Client: My target is a cupin domain-containing protein from Methylobacterium, with this sequence: MASHVHHGPGPDAIIGGMRITYLARSDETADGLGIYRVDMDPHAPGAGLHRHARLTETFAVEAGRLALRVDGADHDLGPGDFALIPPGVAHAFANRGDRPVRFTLSFAPALGREGFSRAWRGWPRKAASRIRPR

The starting design is a 71-residue minibinder: MERKELIKEIKKFLKSIFPGVRFKISETGNYLIIEFSSKLDRKDRGKLYFASYELQQALKDTFKLEIIFNF

How does it sit?

Consultant: The structures and the effects of every change are computed, not measured. The binder's third strand pairs with the target's backbone from L49 to A53. Its second helix lies across target I15, M18 and the loop around R113 and F116, while binder R42 forms a salt bridge with target D31. Both binder helices gather around target W123.

Client: What does K47F/F71P do?

Consultant: It makes a far poorer predicted binder, with no reliable pose. In the baseline, binder K47 rests on target F116, and F71 hydrogen-bonds through its backbone to target H52 and A53. Proline has no amide hydrogen and may disrupt that pairing, though either change could be responsible.

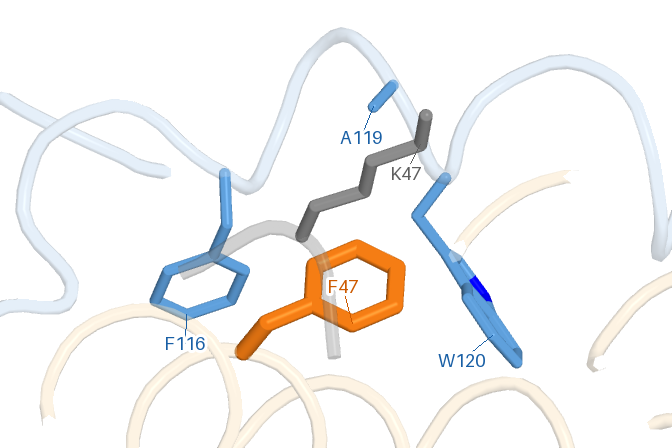
Binder change K47F near target F116, A119 and W120, with the old side chain gray, the new one orange and target residues blue. Each close-up shows one of several predicted models, with close polar atoms joined by dashes; only those that persist from model to model count as bonds in the text.

Client: And I10V/F13I/R45E?

Consultant: This is also a far poorer predicted binder, and the model cannot place it convincingly. Binder I10 and F13 both pack against target W123, so shrinking them together may loosen the hold on that ring. R45E also reverses a charge beside target L111 and G112.

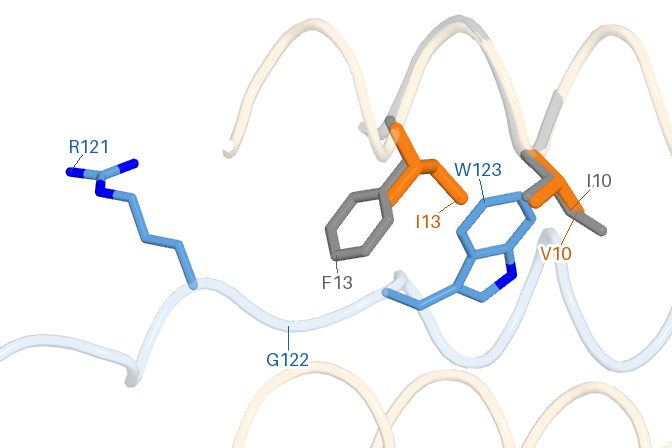
F13I and I10V overlaid on the baseline's pose, near target R121, G122 and W123.

Client: How does A58R/I67V/F69Y fare?

Consultant: It is a better predicted binder and becomes the baseline. Binder R58 keeps alanine's contact with target W123 and adds a hydrogen bond to its backbone. V67 and Y69 preserve the strand pairing, with Y69 still against target H50 and H52. The new bond may help, but its effect is not isolated.

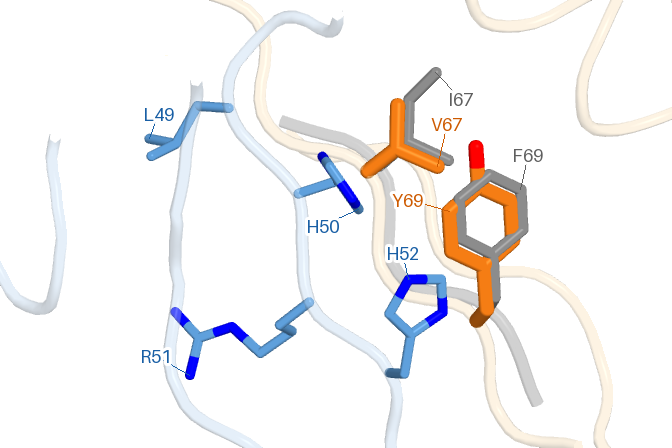
F69Y and I67V beside target L49, H50, R51 and H52.

Client: What about A51R/R58Y?

Consultant: The result is a far poorer predicted binder, in a shifted pose. Binder Y58 leaves target W123 and bonds to the backbone of I131. Arginine at binder position 51 still touches target W120, but binder I17 and F50 lose that ring. A long side chain replacing alanine may pry this patch apart.

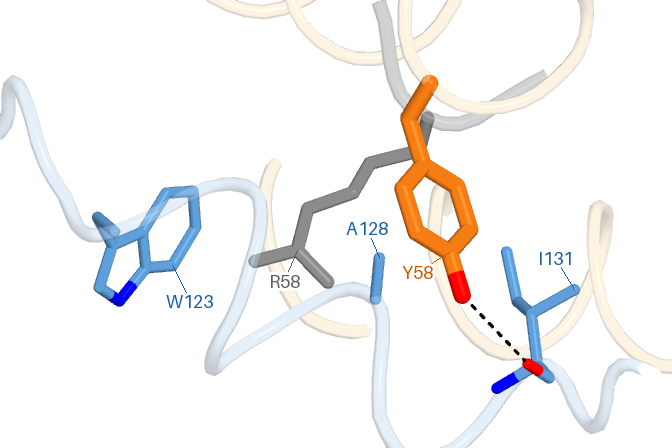
R58Y with target W123, A128 and I131.

Client: What comes of K47P/E66F?

Consultant: A better predicted binder, so both changes carry forward. Binder E66 touched target L49 and formed a salt bridge with R51; F66 gives up the bridge but spreads across target L49, H50, R51 and A90. Broad ring packing may be worth more here than the charge pair. Binder position 47 also trades target F116 for G115, so the credit is uncertain.

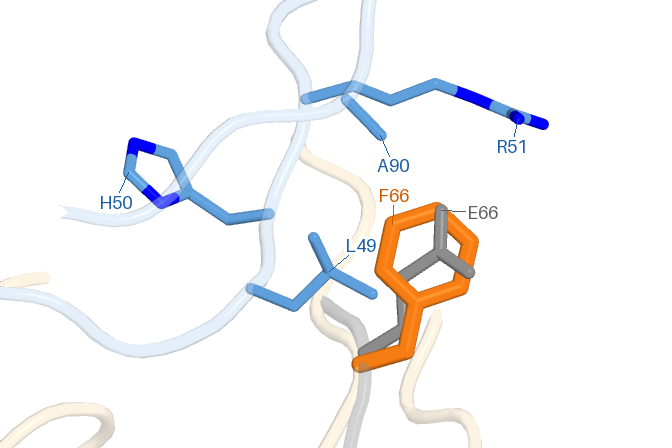
E66F with target L49, H50, R51 and A90.

Client: How about D61K/F66I/F71Y?

Consultant: That gives a poorer predicted binder. Binder I66 reaches only target L49, losing the ring's contacts with H50, R51 and A90. Binder K61 and Y71 merely graze the target, which makes the reduced packing at 66 the likeliest cause.

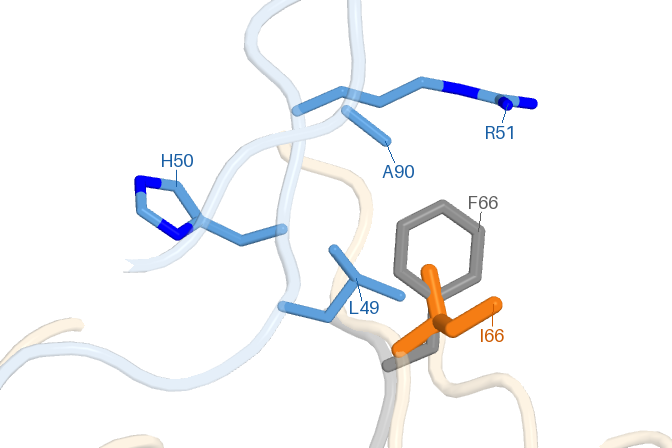
F66I with target L49, H50, R51 and A90.

Client: And Y53F/R58A/F66L?

Consultant: Predicted binding is about the same, and the baseline stays. Binder F53 loses tyrosine's hydrogen bond to target P45 but still covers I15 and M18. Binder A58 touches target W123, as arginine does, and L66 retains target L49 and H50. Neither the hydroxyl nor the arginine seems essential in this combination.

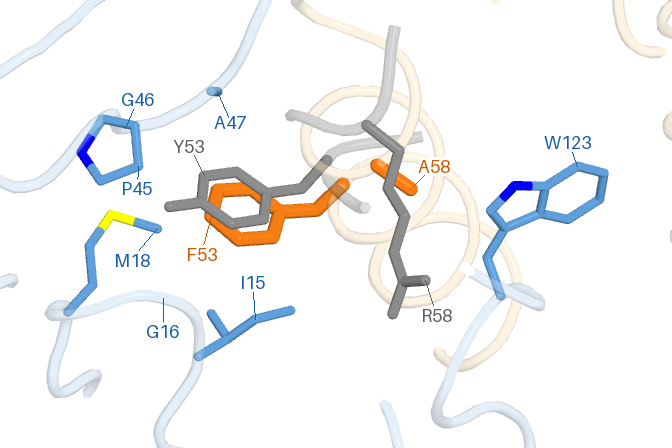
Y53F and R58A with target I15, G16, M18, P45, G46, A47 and W123.

Client: What happens with F50Y/Y53F/F66L?

Consultant: It is a comparable predicted binder and is not adopted. Binder F50 sits on target I15 and F116; Y50 keeps I15, reaches A13, I20 and G115, and hydrogen-bonds to target Y22. Binder F53 again lacks the bond to target P45, and L66 covers less than phenylalanine. Gains and losses may cancel.

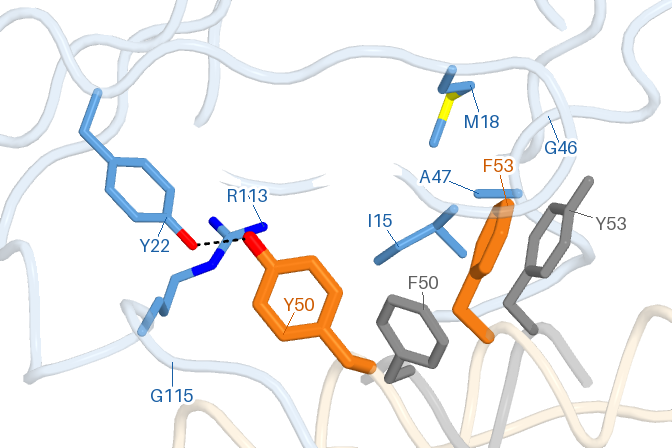
F50Y and Y53F with target I15, M18, Y22, G46, A47, R113 and G115.

Client: What is the effect of E9F/I10V/G46E?

Consultant: It yields a far poorer predicted binder. Binder F9 exchanges a salt bridge with target R130 for packing on W123 and P124, while V10 stays on W123. Binder G46 only brushed the target's G112 loop, whereas E46 hydrogen-bonds to target Y22 and G115. Despite those bonds, glutamate may crowd the loop, since binder R42 and R45 both lose contacts there.

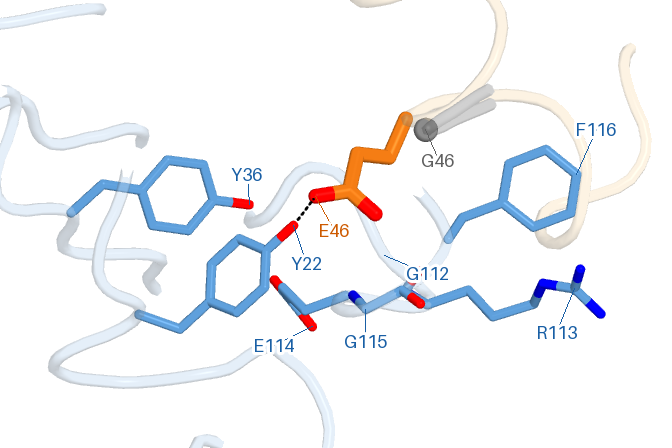
G46E with target Y22, Y36 and the stretch from G112 to F116.

Client: And E9S/F13M/L55S?

Consultant: This variant is a far poorer predicted binder, without a dependable pose. In the baseline, binder F13 spans target W120, G122, W123 and P124, L55 leans on W123, and E9 pairs with target R130. Losing the ring and the leucine plausibly strips the nonpolar cover from W123, and the salt bridge goes too.

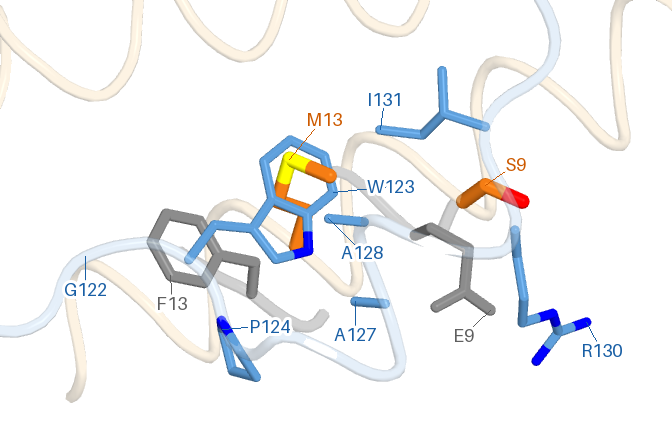
F13M and E9S overlaid on the baseline's pose, near target W123, P124, R130 and I131.

Client: How does R42Q/P47V/L55E do?

Consultant: It too is a far poorer predicted binder, and no clear placement emerges. Neutral glutamine cannot keep binder R42's salt bridge to target D31, and glutamate puts a charge where binder L55 meets target W123. Either could be costly, as could replacing binder P47 against target G115.

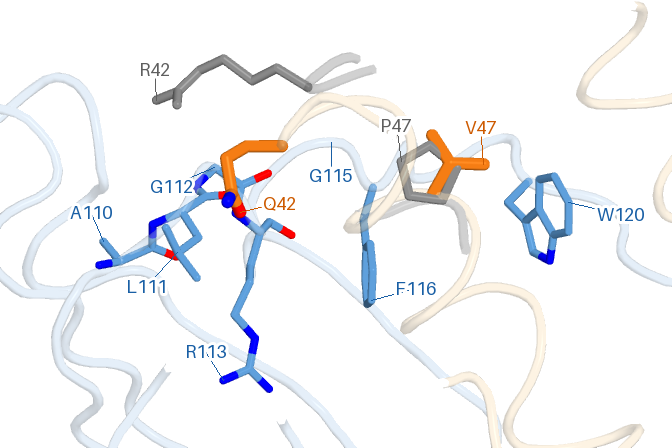
R42Q and P47V overlaid on the baseline's pose, near target L111, G112, R113, G115, F116 and W120.

Client: What about F50W/Y69H?

Consultant: The pair makes a poorer predicted binder. Binder W50 keeps target I15 but trades F116 for A13 and W120. Binder H69 maintains the backbone pairing yet no longer packs on target H50 and H52. Tryptophan may be too bulky at 50, or histidine too small and polar at 69.

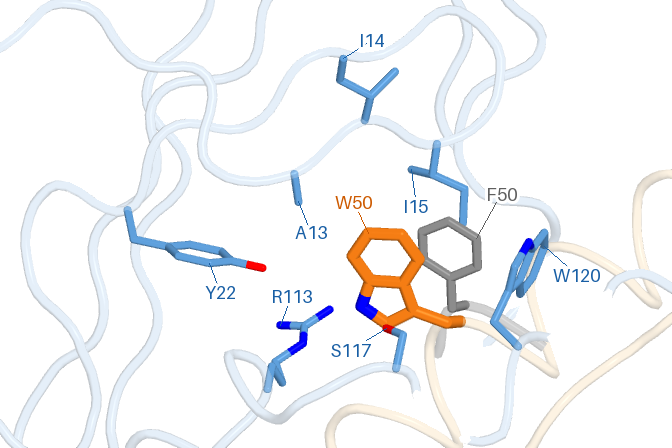
F50W with target A13, I14, I15, Y22, R113, S117 and W120.

Client: And L6Y/R45I/Y53I?

Consultant: This is a better predicted binder and the new baseline, with a shifted pose. Binder I45 gives up arginine's hydrogen bond to target L111 and lies along L111, G112 and R113. Binder I53 covers only target I15 and A47, less than tyrosine did, and Y6 loses leucine's contact with target I131.

Elsewhere, binder G46 gains a backbone hydrogen bond to target G112, Y49 reaches target F107, and F50 reaches target I20. The more compact side chains at 45 and 53 may let the helix settle closer, though no single change can take the credit.

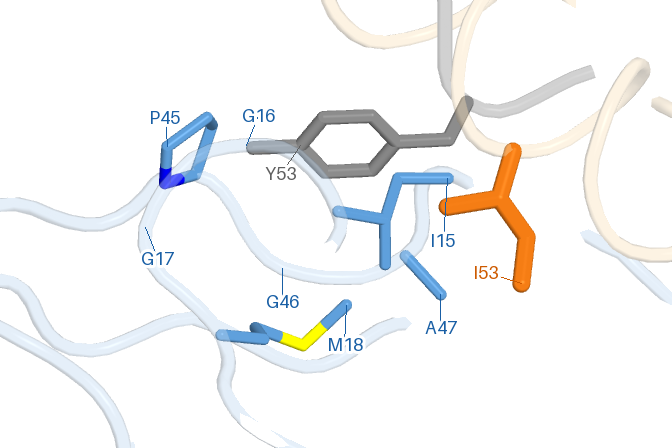
Y53I with target I15, G16, G17, M18, P45, G46 and A47.

Client: What does F13E/E54Q/Y69P do?

Consultant: It produces a far poorer predicted binder, and the pose moves. Binder P69 loses the backbone bonds to target R51 and A53, along with the packing on H50 and H52, as one might expect of proline in a paired strand. Binder E13 and Q54 both let go of target W120, so two separate patches suffer.

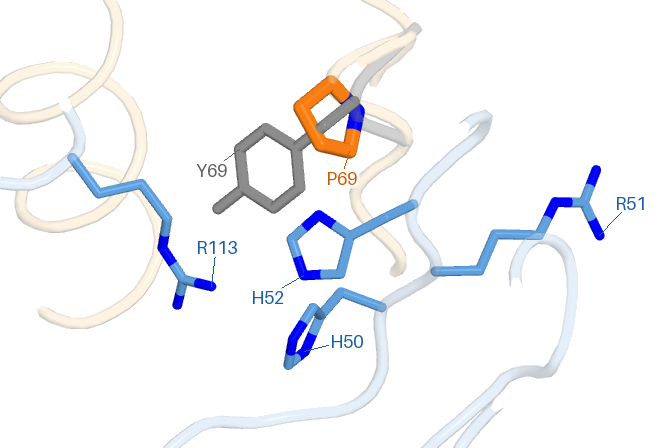
Y69P with target H50, R51, H52 and R113.

Client: How about I10L/A51G?

Consultant: It is a poorer predicted binder. Binder L10 still touches target W123, but G51 loses alanine's packing and backbone hydrogen bond to target W120. Binder F50 and I53 also shed contacts. The missing methyl group may matter both for touching that ring and for steadying the helix.

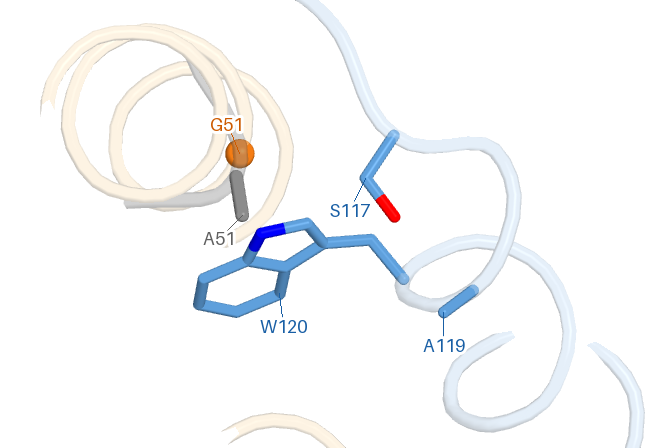
A51G with target S117, A119 and W120.

Client: And E9R/F50Q/R58E?

Consultant: The outcome is a far poorer predicted binder with no trustworthy pose. Baseline F50 nestles among target A13, I15, I20, G115 and F116, a largely nonpolar site that probably suits glutamine badly. The charge reversals at binder E9, beside target W123, and R58, beside target W120 and P124, may contribute.

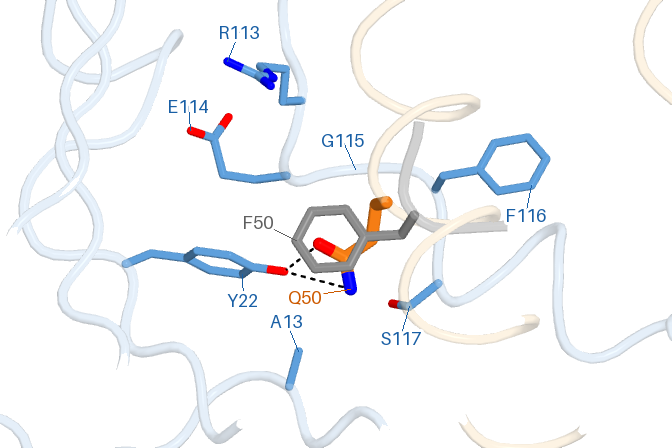
F50Q with target A13, Y22 and the stretch from R113 to S117.

Client: What about E9Q/L55I?

Consultant: It is an equally good predicted binder, roughly speaking, so the baseline stands. Binder Q9 packs on target W123 as glutamate does, suggesting that the charge is dispensable in this pose. Binder I55 loses target W120 but keeps a nonpolar side chain on W123.

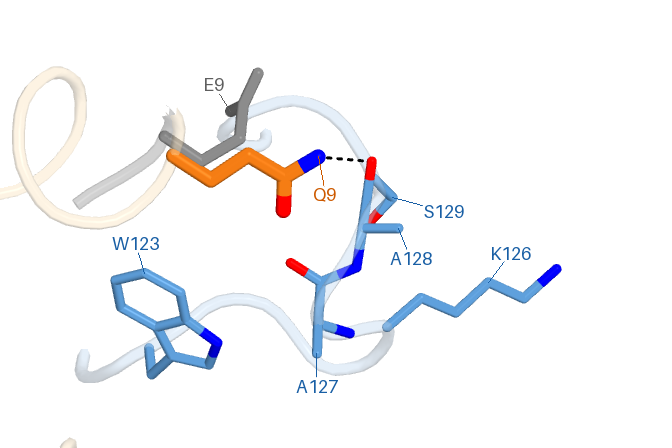
E9Q with target W123, K126, A127, A128 and S129.

Client: Which design is best overall?

Consultant: The one carrying L6Y/R45I/K47P/Y53I/A58R/E66F/I67V/F69Y. It is a far better predicted binder than the start, with a confidently modelled interface. Its sequence is: MERKEYIKEIKKFLKSIFPGVRFKISETGNYLIIEFSSKLDRKDIGPLYFASIELQQRLKDTFKLFVIYNF

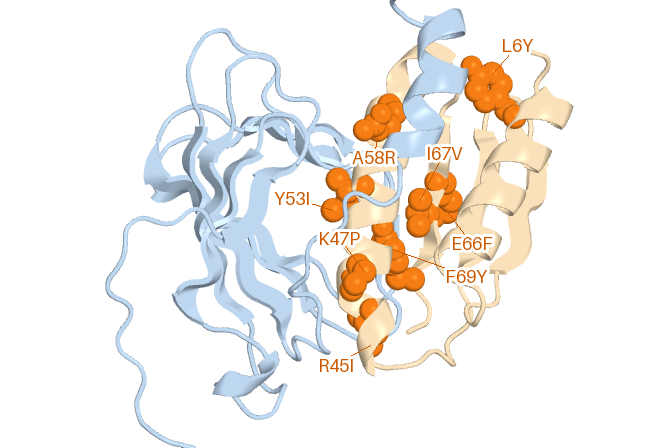
The final complex, with the target pale blue, the binder pale orange and side chains that differ from the start as orange spheres.

Client: So what does this target want from a binder?

Consultant: The predictions favor holding three regions together, although the changes come in groups and individual preferences are inferences. Along target L49 to A53, they favor unbroken backbone pairing through binder 67 and 69, with tyrosine or phenylalanine at 69 and phenylalanine at 66. Leucine at 66 appears tolerable, isoleucine less so.

Around target W120 and W123, they favor a nonpolar cradle of binder I10, F13 and leucine or isoleucine at 55, with a small alanine at 51.

Across target I15 and the G112 loop, they favor phenylalanine or tyrosine at binder 50, isoleucine at 45 and 53, and glycine at 46, with binder R42 paired to target D31.

They argue against proline at binder 69 or 71, charged or small polar residues at 13 and 55, glutamine or tryptophan at 50, glycine at 51, and long side chains at 46 and 51.